Interviewer: The target is shikimate kinase from a Flavobacteriia bacterium: MKKHLFLIGFMGSGKSTVGKHLAELQNHPFLDTDLLIEERIQQNLKDFILESGEISFRLLEREVLKEVIDSQQKSVIATGGGLPCFEENTQLLLENGILIFIDTPEEVLFNRLLNDDSRPLIDNLNETELKKYISVKLVERRPFYEQARIKISGDKSISEICIEIQDKLELLKP

The starting design is a 68-residue minibinder: GKSPEEKEQERLDYQLTTDLFKDIDKYKLTTAQVMKLIAEYVKLKRKGFNDAEIGYKLLQFIKAMKAQ

Predicted structure:
Amino acid sequence: MKKHLFLIGFMGSGKSTVGKHLAELQNHPFLDTDLLIEERIQQNLKDFILESGEISFRLLEREVLKEVIDSQQKSVIATGGGLPCFEENTQLLLENGILIFIDTPEEVLFNRLLNDDSRPLIDNLNETELKKYISVKLVERRPFYEQARIKISGDKSISEICIEIQDKLELLKP
Amino acid sequence: GKSPEEKEQERLDYQLTTDLFKDIDKYKLTTAQVMKLIAEYVKLKRKGFNDAEIGYKLLQFIKAMKAQ
């Protein structure tokens, strides 16, 4: 049986908050790949990407994913929004855990991200640019997110989302 | 602005650095070694080396790591 639970979805979908709560309910560690990367480089992701470029970031992201997968403890892992959208990473995720897609509607994502200046890829976008960025990127990324075994609407409370995830995980047990 | 020749050299220099990272698996590095390589890359960029110098220095850095 596959070891980890991976939470995937667009930035602003609630992956980390859902992941922390789910990890508590499952009595497993919670990990966030973006936070682990920042710890490894001692730098926020925005500054790293600006200095070093996206290609080196994606390589680092892949290597951190490999480390997390090889951990001996079953874990609940929130990934960066773009992490699942590279074929090698998609395969690593599918081979090593159950993917859970937090499918938050675009309008909800837009409202959550509108006043969030901490995100590396959207920091300087106005409202029109942000709306277009979300729409375009979701079209590109949805084919990867839809490979998840479990898909949950992200327009519910954290408690409701986690209850639904647990119910769907029980259905996957033999 | 930059001359056509300068623009072409910058394109080639960028390609060399990009190709190194895209082809990283051929060097069969451990995750720890890849992390060290990325750290060296950041250090070289902060020191102001151009991309051709960075590509060459990173190849030598890989060579040194594999010799250990």
């Amino acid at each position: 049986m596959k070891k980890h639970l991976f939470l995937i979805g667009f930035m602003g979908s609630g992956k980390s908050t859902v992941g922390k709560h789910l990890a508590e309910l499952q009595n497993h560690p919670f990990l966030d790949t973006d936070l682990l990367i920042e710890e490894r480089i001692q730098q926020n992701l925005k500054d790293f990407i600006l200095e070093s470029g996206e290609i080196s970031f994606r390589l680092l992201e892949r290597e951190v994913l490999k480390e997390v997968i090889d951990s001996q403890q079953k874990s609940v892992i929130a990934t960066g929004g773009g992490l699942p959208c590279f074929e090698e990473n998609t395969q690593l995720l599918l081979e090593n855990g159950i993917l859970i897609f937090i499918d938050t509607p675009e309008e909800v994502l837009f409202n959550r991200l509108l006043n969030d200046d901490s995100r590396p890829l959207i920091d300087n976008l106005n409202e029109t640019e942000l709306k277009k960025y979300i729409s375009v990127k979701l079209v590109e990324r949805r084919p990867f997110y839809e490979q998840a075994r479990i898909k949950i609407s992200g327009d519910k409370s954290i408690s409701e989302i986690c209850i639904e995830i647990q119910d769907k995980l029980e259905l996957l047990k033999p | 602005g930059k001359s056509p020749e300068e623009k072409e050299q910058e394109r080639l220099d960028y390609q060399l650095t990009t190709d190194l990272f895209k082809d990283i698996d051929k060097y069969k590095l451990t995750t720890a070694q890849v992390m060290k390589l990325i750290a060296e890359y950041v250090k070289l960029k902060r020191k102001g080396f151009n991309d051709a110098e960075i590509g060459y220095k990173l190849l030598q850095f890989i060579k040194a790591m594999k010799a250990q």

Where do they meet?

Designer: On a mostly helical target surface, where hydrophobic I55, L59, L60 and loop residue F86 lie among charged R58, R62, E63 and E88. The binder approaches with its first two helices. All structures and binding outcomes here are computed predictions, not measurements.

Interviewer: In the binder, I24 in helix 1 touches target L59, and M35 in helix 2 touches target L60, E63 and V64. Suppose I24M and M35V are introduced. What happens?

Designer: Predicted binding weakens greatly, and no reliable pose emerges. Valine may lack methionine's reach, but either edit could be responsible.

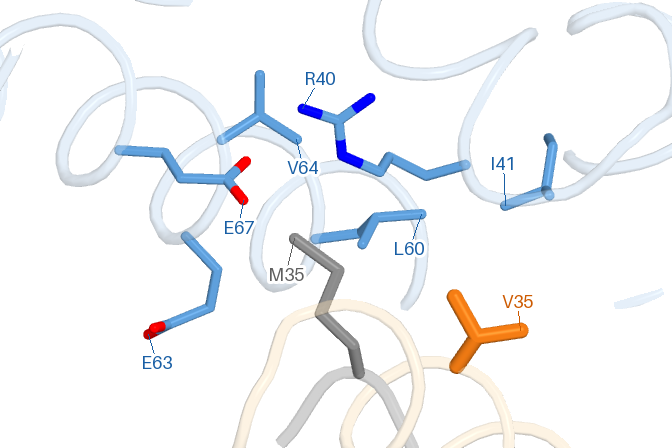
M35V near target L60, E63 and V64, with the old side chain gray, the new one orange and target residues blue. Only one of the repeated predictions is pictured each time, with dashes for its possible hydrogen bonds; the text counts only contacts that most of the models share.

Interviewer: Binder L12 has no lasting contact, while Y41 touches target S52 and S56 and hydrogen-bonds to the S52 backbone. Do L12K and Y41A reduce the hold?

Designer: No, the predicted hold becomes much firmer, making this the baseline. K12 has no lasting contact either, and A41 grazes target S56. The binder shifts, and its Y14 hydrogen-bonds to the backbone of target C85. Removing the ring may permit that move, though neither edit is isolated.

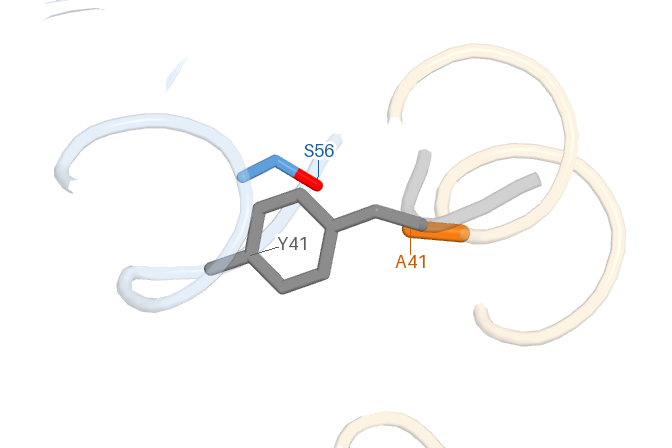
Y41A beside target S56, with the old binder overlaid on the new pose.

Interviewer: Binder T17 rests against target R58 and F86, V34 against target E63, and K45 against target S52 and G53. Gain, loss or no change from T17R, V34E and K45M?

Designer: A large predicted loss, with no dependable pose. Repulsion is plausible, since arginine arrives beside target R58 and glutamate beside target E63.

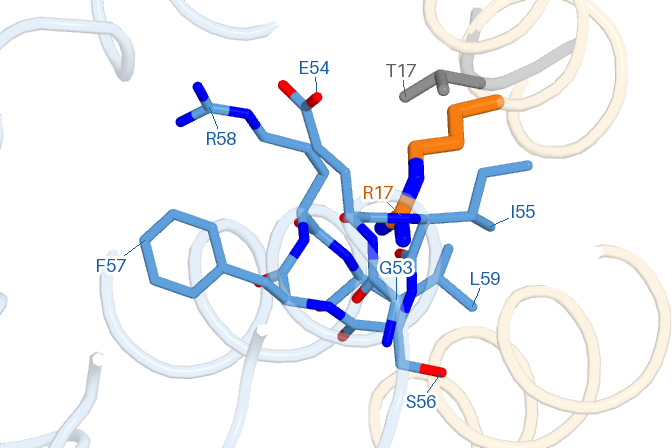
T17R overlaid on the earlier pose, near target I55, R58 and L59.

Interviewer: Binder F21 nestles among target R58, L59, R62, F86 and E88, and D25 forms salt bridges with target R62 and K66. After F21Y, D25P and K45F, does the binder attach better?

Designer: No, it is predicted to attach less well. In a shifted pose, Y21 meets target I55, R58 and F86, and F45 lies along target L50 to G53. P25 gives up the salt bridges and may distort helix 1.

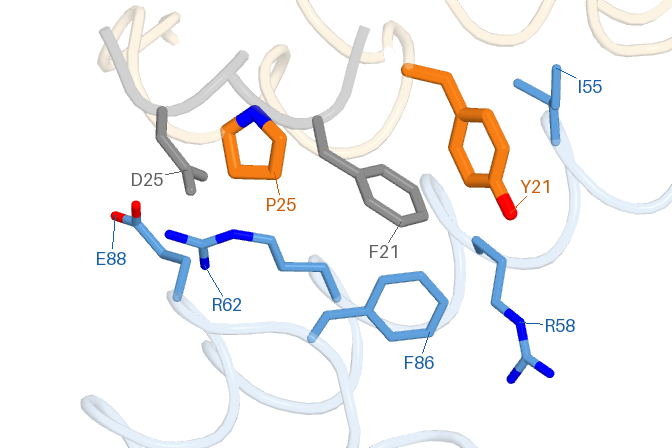
F21Y and D25P with target I55, R58, R62, F86 and E88.

Interviewer: True or false: with T17N and F21S, both replacing residues that touch target R58 and F86, the binder no longer binds as well as the baseline.

Designer: True, predicted binding is weaker. N17 keeps both neighbours, but S21 touches only target R62 and E88. Serine probably leaves the ring's space unfilled.

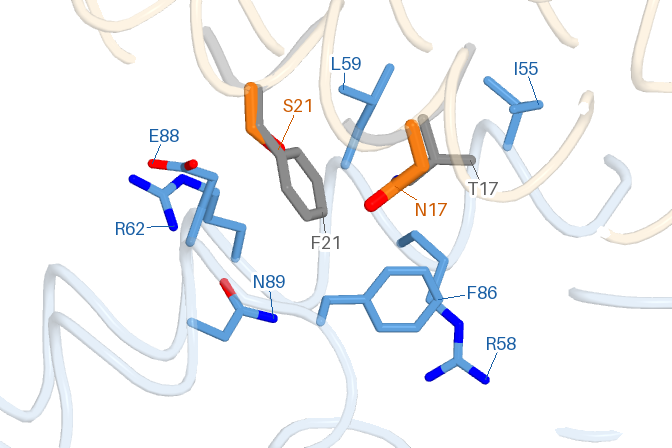
F21S and T17N with target R58, L59, R62, F86 and E88.

Interviewer: Binder L20 brushes target I55 and L59. How does L20R, together with F21I and K45R, alter recognition?

Designer: Predicted recognition worsens sharply. R20 finds no stable partner, I21 retains only target R58 and F86, and R45 keeps lysine's contacts. The bond to target C85 also disappears. Branched isoleucine may be a poor substitute for a flat ring.

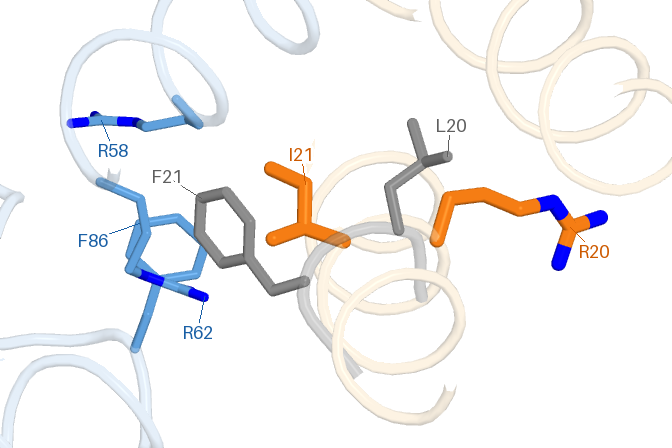
F21I and L20R with target R58, R62 and F86.

Interviewer: Binder T18 touches target E88, A41 grazes target S56, and D51 in helix 3 touches target I55. What would T18S, A41Y and D51N do?

Designer: Binding is expected to improve, so this variant becomes the baseline. S18 hydrogen-bonds to target E88. Binder D13, L16 and the restored Y41 gather against target I55, which N51 only skims. Covering that hydrophobic side chain may help, although the credit cannot be divided. Tyrosine at 41 is evidently compatible with this pose.

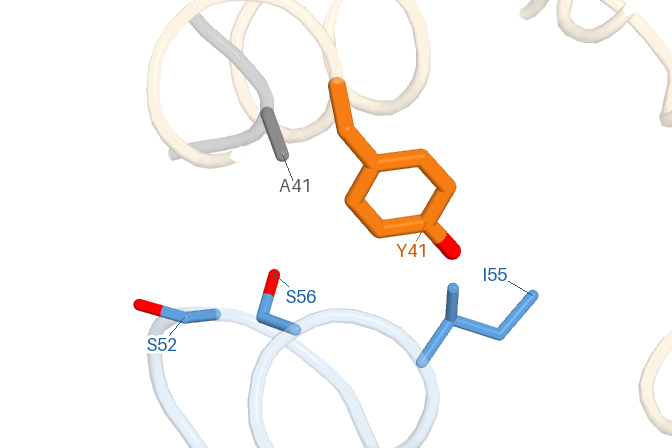
A41Y with target S52, I55 and S56.

Interviewer: Binder S18 has that hydrogen bond, while Q33 and E53 have no regular partners. Do S18T, Q33E and E53Q loosen the hold?

Designer: No, the predicted hold is about the same, and the baseline stays. T18 touches target E88 without the hydrogen bond, suggesting that bond is dispensable.

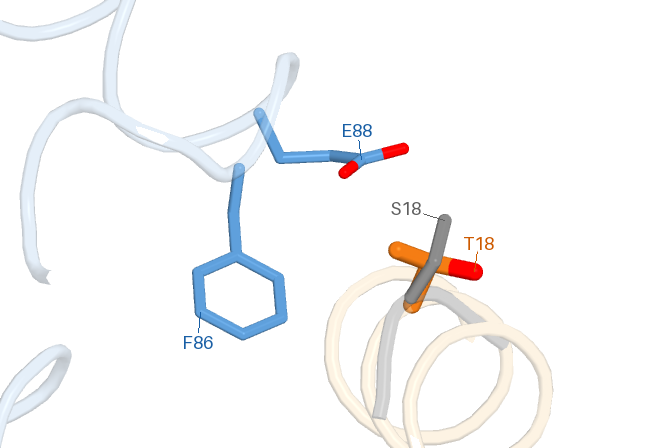
S18T beside target F86 and E88.

Interviewer: Binder E10 sits near the similarly charged target E140, and I38 lies against target S56, L59 and L60. Gain, loss or no change from E10D and I38R?

Designer: A large computed loss, leaving the pose uncertain. I suspect arginine, which puts a long, charged side chain against two leucines.

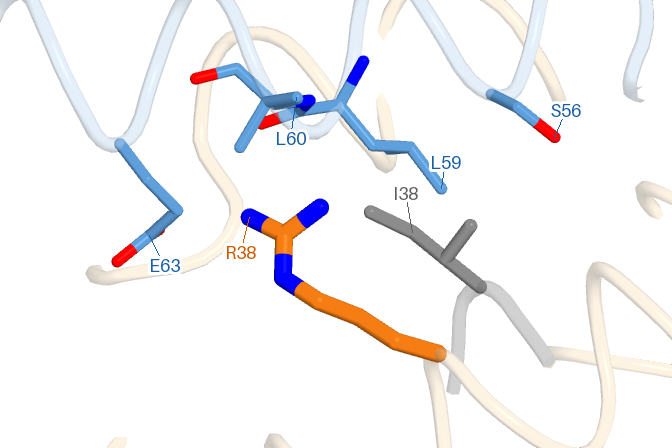
I38R overlaid on the earlier pose, near target S56, L59, L60 and E63.

Interviewer: Binder Y14 bonds to target C85 and touches F86, while I24 skims target L59, E63 and K66. Is attachment better after E10L, Y14L and I24L?

Designer: No, predicted attachment is far poorer. L10 has no lasting contact, and L24 meets target L59. L14 still touches target F86 but lacks a hydroxyl and loses the C85 bond, which may outweigh any relief from repulsion at target E140.

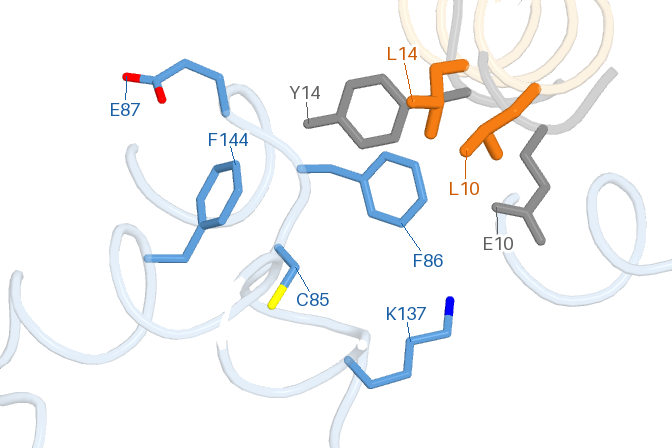
Y14L and E10L with target C85, F86, K137 and F144.

Interviewer: Binder S18 bonds to target E88, and M35 now only brushes target L60. True or false: with S18Y and M35F, binding falls below the baseline.

Designer: True, far below in the prediction. F35 reaches target R40, I41, L60 and V64, but the binder shifts, and Y18 leaves target E88 for I55. The bulky rings may force a poorer fit despite their new contacts.

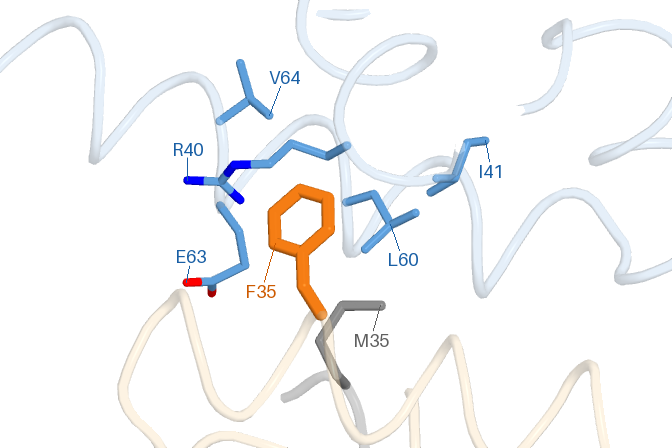
M35F among target R40, I41, L60, E63 and V64.

Interviewer: Binder D23 and A64 make no consistent contact. How do D23L and A64E, plus S18T beside target E88, alter recognition?

Designer: Modelled recognition worsens greatly. The pose moves, none of the new residues holds a contact, and binder K22 stops resting against target E88. S18T is tolerated in the earlier variant, so suspicion falls on the other edits, but the contacts do not explain why.

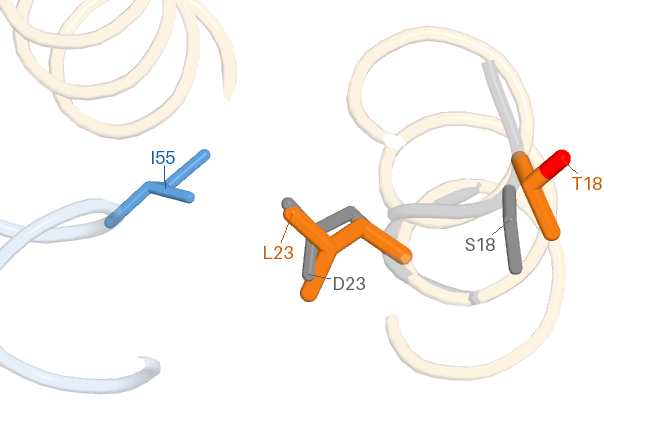
S18T and D23L with target I55.

Interviewer: Binder L16, L20 and V34 touch target I55, L59 and E63, respectively. Suppose L16F, L20Y and V34R are introduced?

Designer: Predicted binding weakens greatly, without a trustworthy pose. All three side chains grow, so crowding may outweigh any attraction between arginine and target E63.

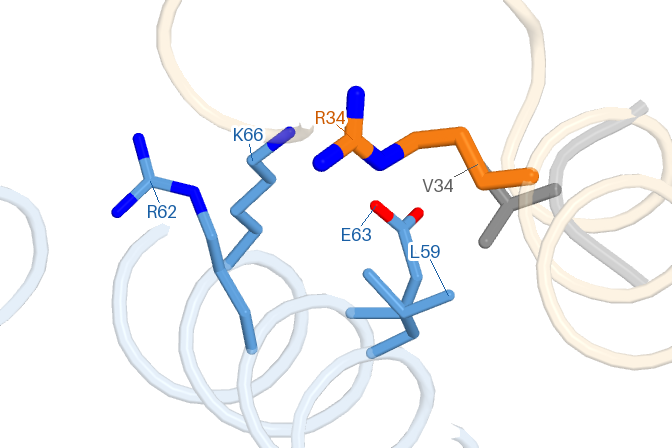
V34R overlaid on the earlier pose, near target L59, R62, E63 and K66.

Interviewer: Take E10D near target E140, F21V in the pocket by target F86, and V34K against target E63. Gain, loss or no change?

Designer: A large predicted loss. K34 forms a salt bridge with target E63 but approaches the positive target K66. V21 touches only target R62 and E88, D10 has no stable contact, and binder Y14 switches its bond from target C85 to E87. Losing the ring probably contributes.

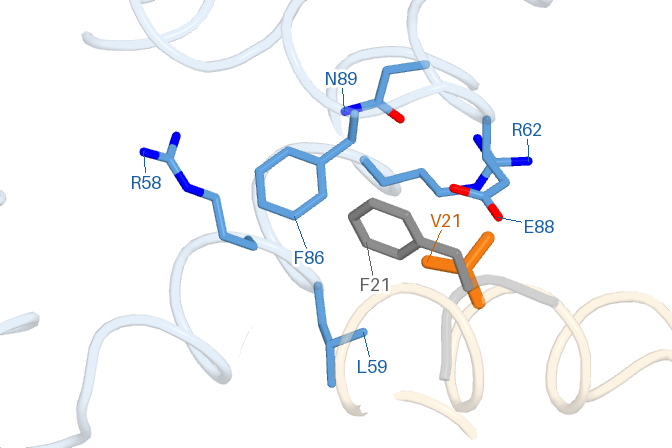
F21V with target R58, L59, R62, F86 and E88.

Interviewer: Binder F21 fills that pocket, and D25 pairs with target R62 and K66. Does the binder attach better after F21W and D25E?

Designer: No, it is expected to attach less well. W21 hydrogen-bonds to the backbone of target R58 but loses target L59. E25 makes no salt bridges, and the bond to target C85 goes. Size seems to matter even when aromaticity and charge are preserved.

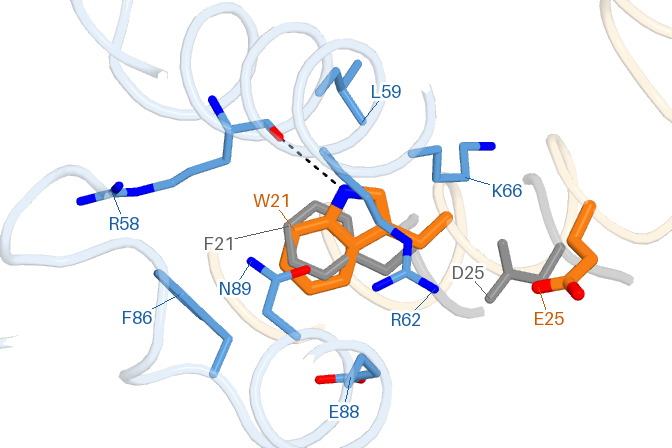
F21W and D25E with target R58, L59, R62, K66 and F86.

Interviewer: Which design comes out best?

Designer: The one carrying L12K, T18S and D51N, with Y41 restored. It is predicted to bind far better than the start: GKSPEEKEQERKDYQLTSDLFKDIDKYKLTTAQVMKLIAEYVKLKRKGFNNAEIGYKLLQFIKAMKAQ

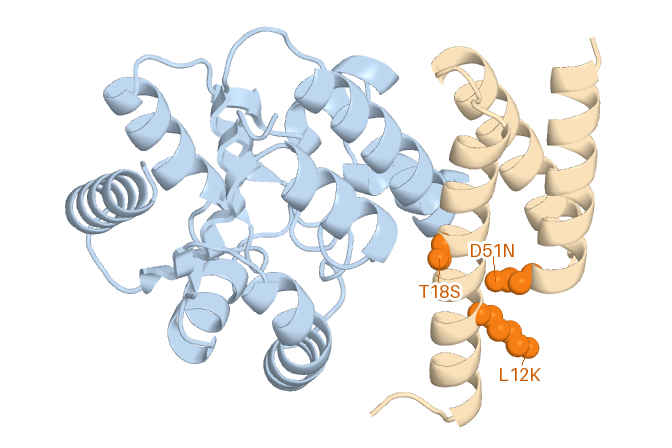
The final complex, with the target pale blue, the binder pale orange and side chains that differ from the start as orange spheres.

Interviewer: What does this target want from a binder?

Designer: The edits come in groups, so individual preferences are inferences. On helix 1, the predictions favor phenylalanine at 21 among target R58, L59, R62 and F86, tyrosine at 14 for the target C85 backbone, and aspartate at 25 for target R62 and K66. They also favor small polar residues at 17 and 18, and leucines at 16 and 20 against target I55 and L59.

On helix 2, they favor compact hydrophobic residues at 34 and 38, with T31 bonding to target E63 and Y41 accommodated against target I55. They argue against replacing F21, putting proline at 25, adding bulk at 18, or placing charges at 17, 20, 34 or 38.